Substitutions in a nanobody designed against a PadR regulator

The starting design is a 121-residue nanobody (VHH) that sits mainly on the β-strands of its target, a bacterial transcription regulator PadR N-terminal domain-containing protein. All structures and binding outcomes described here are computed, not measured.

Target sequence: MNKEMLKGTIDLLILSVLKEEDNYGYQISKNITDKSDETFEIQEATLYLALKRLEKQGCIEAYWGEKTHGGKRKYYHIMDQGIKQLDGMKRDFQSLSEVVQRFM

Starting nanobody sequence: QVQLVESGGGLVQPGGSLRLSCAASGFTFKEYAMTWVRQAPGKGPEWIATIRPSGKIDYADSTKGRFTISRDNAKNTLYLQMTSLKPEDTALYYCARGGPGPRGPLHFDYRGPGTQVTVSS

The two are predicted to dock like this:
Amino acid sequence: MNKEMLKGTIDLLILSVLKEEDNYGYQISKNITDKSDETFEIQEATLYLALKRLEKQGCIEAYWGEKTHGGKRKYYHIMDQGIKQLDGMKRDFQSLSEVVQRFM
Amino acid sequence: QVQLVESGGGLVQPGGSLRLSCAASGFTFKEYAMTWVRQAPGKGPEWIATIRPSGKIDYADSTKGRFTISRDNAKNTLYLQMTSLKPEDTALYYCARGGPGPRGPLHFDYRGPGTQVTVSS
Repeated sequence: MNKEMLKGTIDLLILSVLKEEDNYGYQISKNITDKSDETFEIQEATLYLALKRLEKQGCIEAYWGEKTHGGKRKYYHIMDQGIKQLDGMKRDFQSLSEVVQRFM
Repeated sequence: QVQLVESGGGLVQPGGSLRLSCAASGFTFKEYAMTWVRQAPGKGPEWIATIRPSGKIDYADSTKGRFTISRDNAKNTLYLQMTSLKPEDTALYYCARGGPGPRGPLHFDYRGPGTQVTVSS
């Protein structure tokens, strides 16, 4: 899959997962992989960069949750700006899909 | 050492109000989500509300509109304002350091000993 196409899609998928429920990095990655029938296997570094980008944009909030064997667990919550961005991304994707289908 | 100490419980008549406090120490309180949980005799723990560092809050349906969670990051204190109390609100109330909403017991790493709330005529 094209890297730039995948990059835009990853943000939409992350925000969709977080709209359902707050979550943490490993579980976000696992949910995306499972729901895509393993079509998307997101590398940890790629997920981390996307989460940092979304946080910087004000789309998500990071906060500490419970301590686990591997240390403190960082959770993410979708903010109002993130919901607004997700809605826009879904509209754009649907519009693009309709246009592309006319040429297939 | 993480410590969470609840206070403010007691005996109250139906329709009454109580304000619970949870004093936190041993961690950077303002960076954590904090949660109130209650447990009635013979029942499992029931999630009440979670408040995030940003102030974003989730409430359980059973107490929504009657209970208000808040935090004072300067005093490292979590609060639960309870109003319109009913006999079914009788439970041990404890604060917990942990994630948002109920995901079973794995959401919380530390809890306090709790404060008893008894609603009776």

Numbering is sequential along each chain and follows no antibody scheme. In CDR1, Glu31 and Ala33 pair with the backbone of target Trp64. CDR2 lies over target Glu61, Tyr63 and His77, forming salt bridges to target Asp22 and Asp80. CDR3 reaches target Glu21 and Asp22 as well as Glu66 and Lys67.

Round 1. A33Y enlarges a CDR1 alanine that rests on target Tyr63 and pairs with the Trp64 backbone. The substitution likely disfavors complex formation strongly. No reliable pose emerges, perhaps because a ring cannot fit where the two backbones approach so closely.

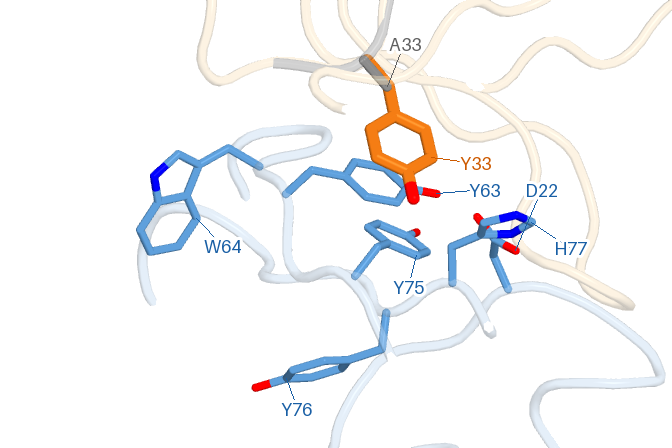
A33Y laid onto the earlier pose, with the old side chain gray, the new one orange and target residues, including Tyr63 and Trp64, blue. Each close-up shows one of several predicted models, with close polar atoms joined by dashes; the text counts only contacts that most of the models share.

Round 2. P102R replaces a CDR3 proline that has no persistent target contact. Of the starting design and this variant, the better predicted binder is the variant, which becomes the current lead. Arg102 only grazes target Glu20 and Glu21, so the gain may reflect general attraction to this acidic patch.

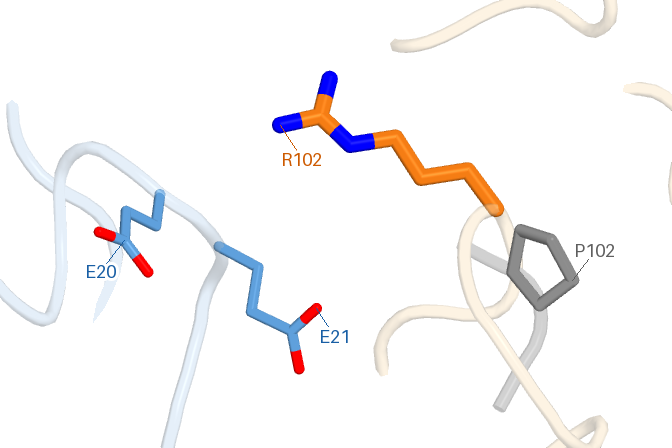
P102R beside target Glu20 and Glu21.

Round 3. R97L changes an arginine at the base of CDR3 that brushes target Lys67. The variant is predicted to bind more favorably than the current lead, and it is carried forward. Leu97, Val2 and Tyr32 of the nanobody now pack against target Lys67, and nanobody Gly99 gains a backbone hydrogen bond with target Gly65, although CDR3 loses packing on target Glu21, Glu66 and Tyr75. Leucine plausibly removes charge repulsion while supporting the lysine's aliphatic stem.

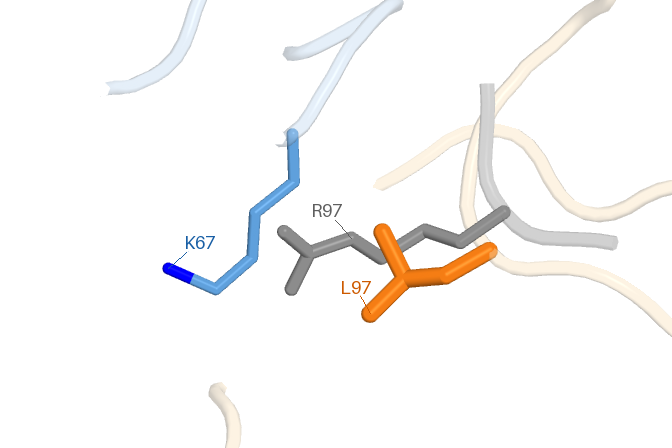
R97L beside target Lys67.

Round 4. R52F replaces a CDR2 arginine that forms a salt bridge with target Asp22, lies against Tyr63 and His77, and hydrogen-bonds to the latter. The variant is expected to bind far more weakly than the current lead. Phe52 contacts target Glu61, Tyr63, His77 and Met79, but the pose shifts and CDR1 loses its backbone pairing with target Trp64. Packing apparently cannot replace the arginine's polar bonds.

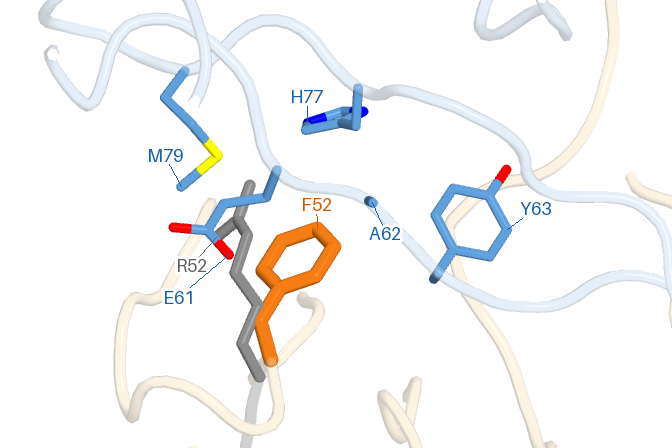
R52F with target Glu61, Tyr63, His77 and Met79, the earlier nanobody laid onto the new pose.

Round 5. R52N puts a short amide in place of the same arginine, which spans target Asp22, Tyr63 and His77. It is predicted to disfavor complex formation greatly. The variant cannot be placed with confidence; asparagine lacks the charge, and probably the reach, to engage the aspartate.

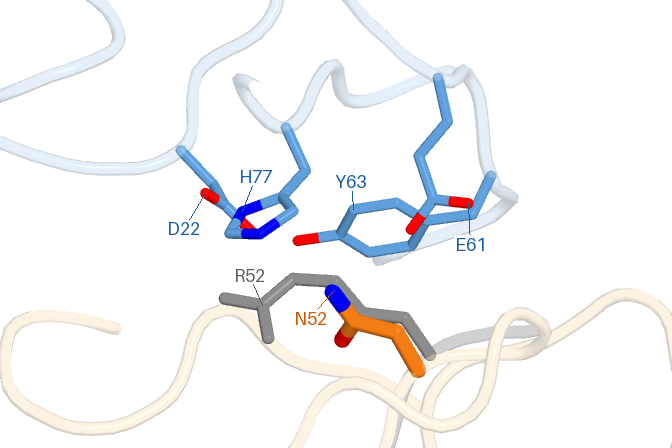
R52N with target Asp22, Tyr63 and His77.

Round 6. Y110F removes the hydroxyl from a CDR3 tyrosine that lies along target Lys67, Thr68 and His69 and hydrogen-bonds to the histidine. Neither the variant nor the current lead is the better predicted binder, so the lead stays. Phe110 keeps the packing without the hydrogen bond, suggesting that the hydroxyl adds little.

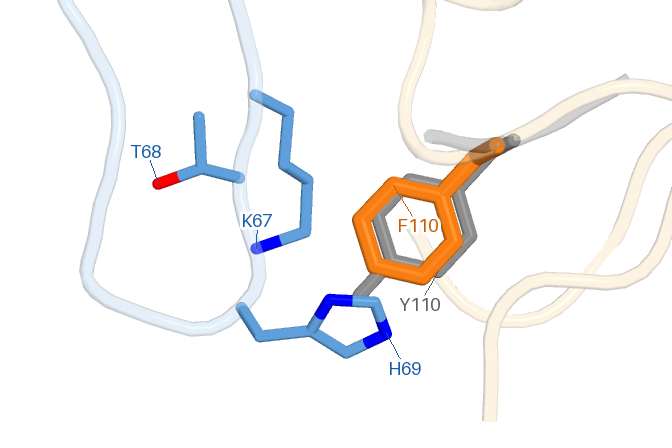
Y110F with target Lys67, Thr68 and His69.

Round 7. R103K alters a CDR3 arginine that lacks a stable target contact at this stage. In the modelled complex, the variant binds about as favorably as the current lead, which is retained. Lys103 skims target Glu20 and Glu21, and nanobody Tyr110 loses its hydrogen bond to target His69. Either positive side chain seems to suit the acidic patch.

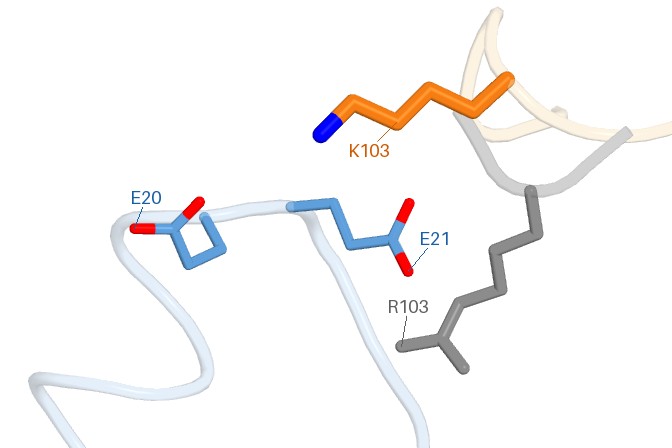
R103K with target Glu20 and Glu21, the earlier nanobody laid onto the new pose.

Round 8. D109T replaces a CDR3 aspartate that now touches target Thr68 and His69 and hydrogen-bonds to the latter's backbone. The variant is expected to bind more strongly than the current lead and takes its place. Thr109 keeps the packing but not the hydrogen bond. The contacts do not explain the gain, though a neutral side chain may be easier to shield from water.

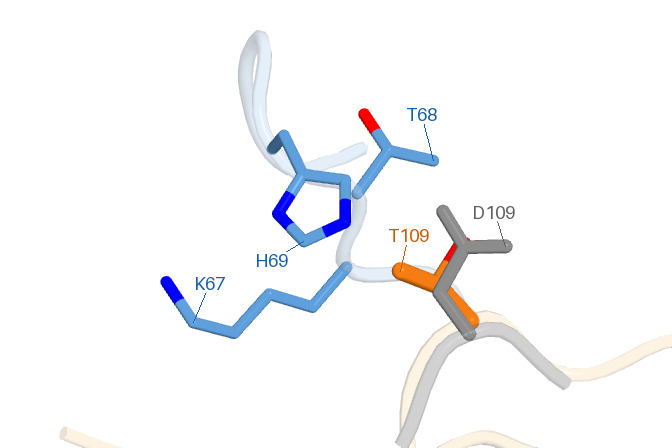
D109T with target Lys67, Thr68 and His69.

Round 9. Y110S removes the CDR3 ring that covers target Lys67, Thr68 and His69. It likely disfavors complex formation. Ser110 hydrogen-bonds to target Glu66 and CDR1 gains some contacts, but nanobody Val2, Tyr32 and Leu97 all leave target Lys67. Since phenylalanine is tolerated, the ring probably helps hold this cluster together.

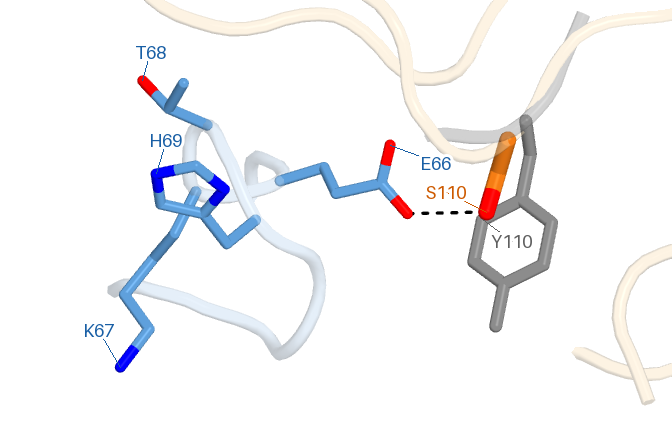
Y110S with target Glu66 through His69.

Round 10. R52H exchanges the CDR2 arginine bonded to target Asp22 and His77 for histidine. Of the two designs, the current lead is by far the better predicted binder. The variant has no dependable pose. Shorter and mostly neutral, histidine presumably cannot sustain the salt bridge.

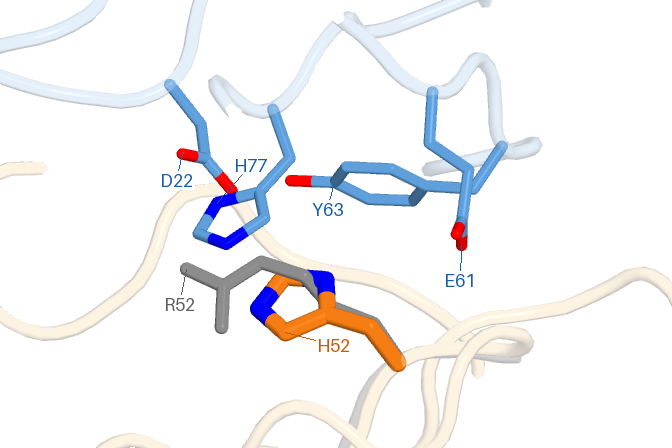
R52H with target Asp22, Tyr63 and His77.

Round 11. E31D shortens a CDR1 glutamate whose backbone pairs with target Trp64. In the modelled complex, the variant binds far less favorably than the current lead. Asp31 keeps that bond and packs against the tryptophan, while nanobody Thr109 loses target Thr68 and His69, and nanobody Tyr110 loses target Thr68. These distant losses may contribute, but the local contacts do not explain so large a penalty.

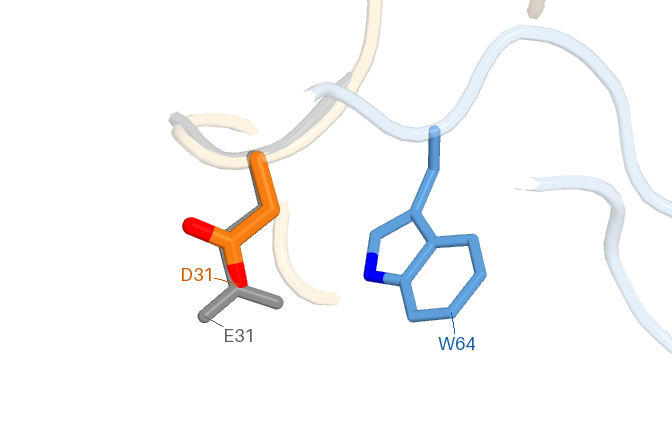
E31D beside target Trp64.

Round 12. G101H adds a side chain at a CDR3 glycine with no lasting target contact. The variant is predicted to bind more weakly than the current lead. His101 also finds no steady partner. Nanobody Tyr32 reaches target Lys72 and nanobody Gly98 pairs with target Glu66, but the nanobody's Val2, Tyr32 and Leu97 release target Lys67. Glycine may permit a loop shape that larger residues disturb.

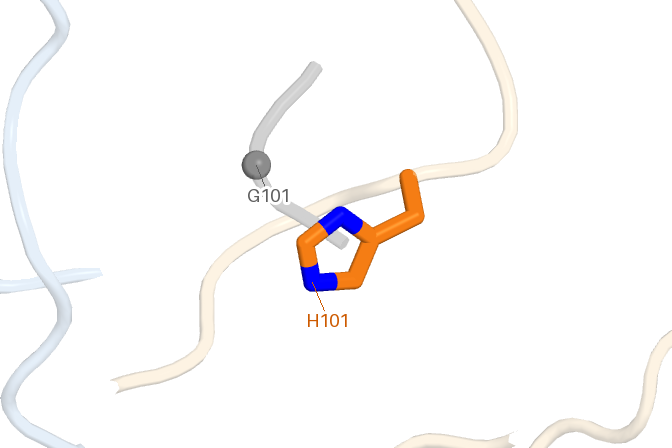
G101H, with the earlier nanobody laid onto the new pose and no target residue near enough to draw.

Round 13. G101R places arginine at the same non-contacting glycine. It likely disfavors complex formation strongly. Arg101 makes no regular contact either, so the contacts offer no explanation. A need for glycine's backbone freedom would fit both substitutions here.

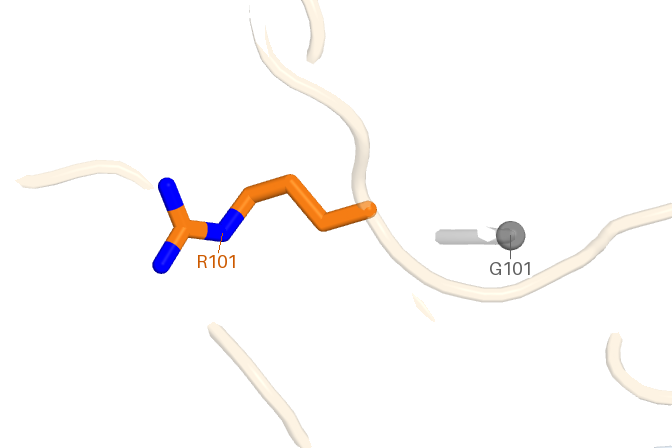
G101R, with the earlier nanobody laid onto the new pose and no target residue near enough to draw.

Round 14. P53Q replaces the CDR2 proline resting on target Tyr63. Between the variant and the current lead, the lead is much the better predicted binder. No trustworthy pose is obtained. Proline may both shape the loop and present a compact surface to the tyrosine.

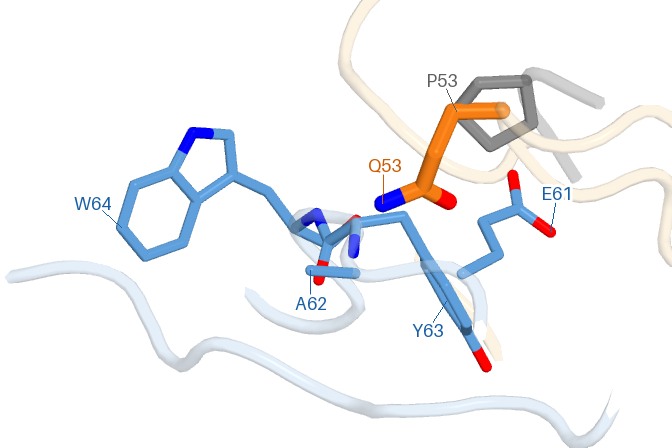
P53Q laid onto the earlier pose, with target Glu61 through Trp64.

Round 15. S54N enlarges a CDR2 serine that sits against target Glu61 and hydrogen-bonds to it through backbone and side chain. As modelled, the variant binds far less favorably than the current lead. Asn54 still bonds to the glutamate but loses the backbone link, and nanobody Lys56 parts from target Met79 and Asp80. The extra bulk probably displaces the loop.

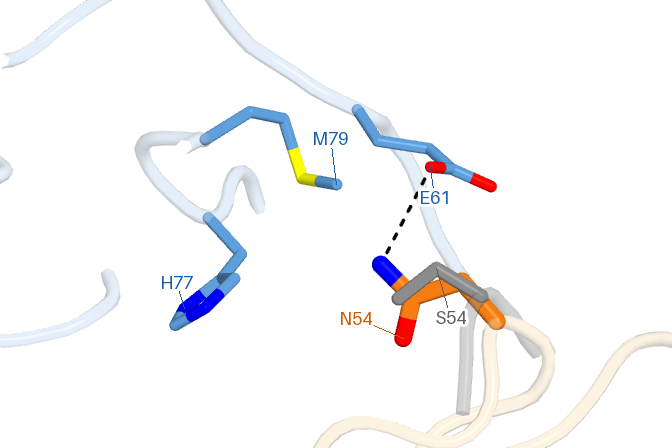
S54N with target Glu61, His77 and Met79.

Round 16. R103Y replaces a CDR3 arginine that, in the current lead, forms a salt bridge with target Glu21. The variant is expected to bind more weakly. Tyr103 makes only glancing contact with that glutamate. Given the tolerance for lysine, the missing positive charge is the likely cause.

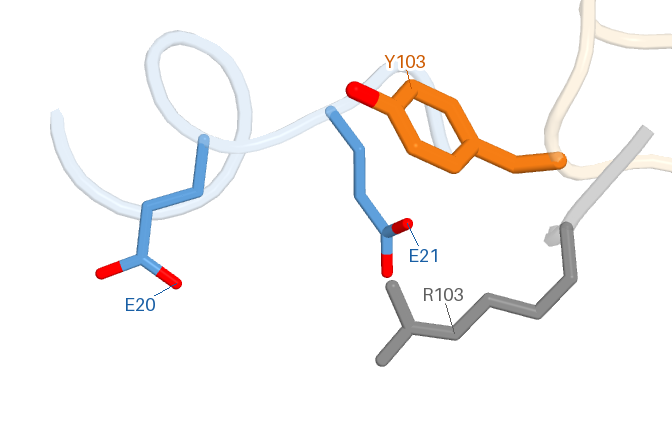
R103Y beside target Glu20 and Glu21.

Round 17. R52F, now in a lead carrying Thr109, again replaces the arginine that engages target Asp22, Tyr63 and His77. It likely disfavors complex formation by a wide margin. Phe52 packs against both target rings but lacks the polar bonds. The pose moves, gaining contacts at target Glu66 and Lys72 while losing packing around Lys67. As before, the arginine appears to anchor the nanobody's orientation.

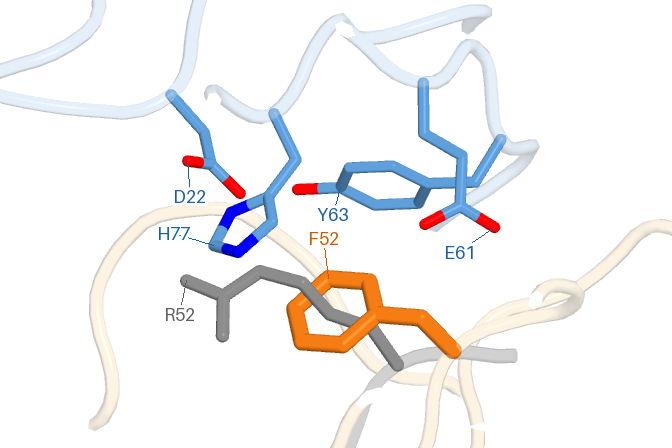
R52F with target Asp22, Tyr63 and His77.

The best design overall is P102R+R97L+D109T. It is predicted to bind far better than the starting design, and its interface is modelled with confidence.

Final nanobody sequence: QVQLVESGGGLVQPGGSLRLSCAASGFTFKEYAMTWVRQAPGKGPEWIATIRPSGKIDYADSTKGRFTISRDNAKNTLYLQMTSLKPEDTALYYCALGGPGRRGPLHFTYRGPGTQVTVSS

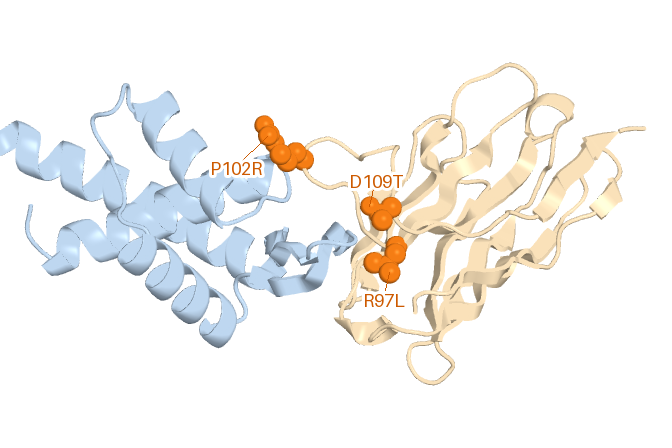
The final complex, with the target pale blue, the nanobody pale orange and the side chains of P102R+R97L+D109T as orange spheres.

For this target, the predictions favor a closely fitted CDR1 and CDR2. Nanobody position 52 needs arginine's length and charge to link target Asp22, Tyr63 and His77. Compact Ala33, Pro53 and Ser54 suit the target strand from Glu61 to Trp64, while nanobody Lys56 pairs with target Asp80. At nanobody position 31, glutamate is preferred to aspartate.

In CDR3, the predictions favor nonpolar Leu97, neutral Thr109 and an aromatic ring at 110 against target Lys67 through His69. They also favor positive side chains at nanobody positions 102 and 103, near target Glu20 and Glu21. They argue against adding bulk at nanobody positions 33, 53, 54 or 101, giving up the salt bridge to target Asp22, or placing arginine at 97 beside the target's lysine.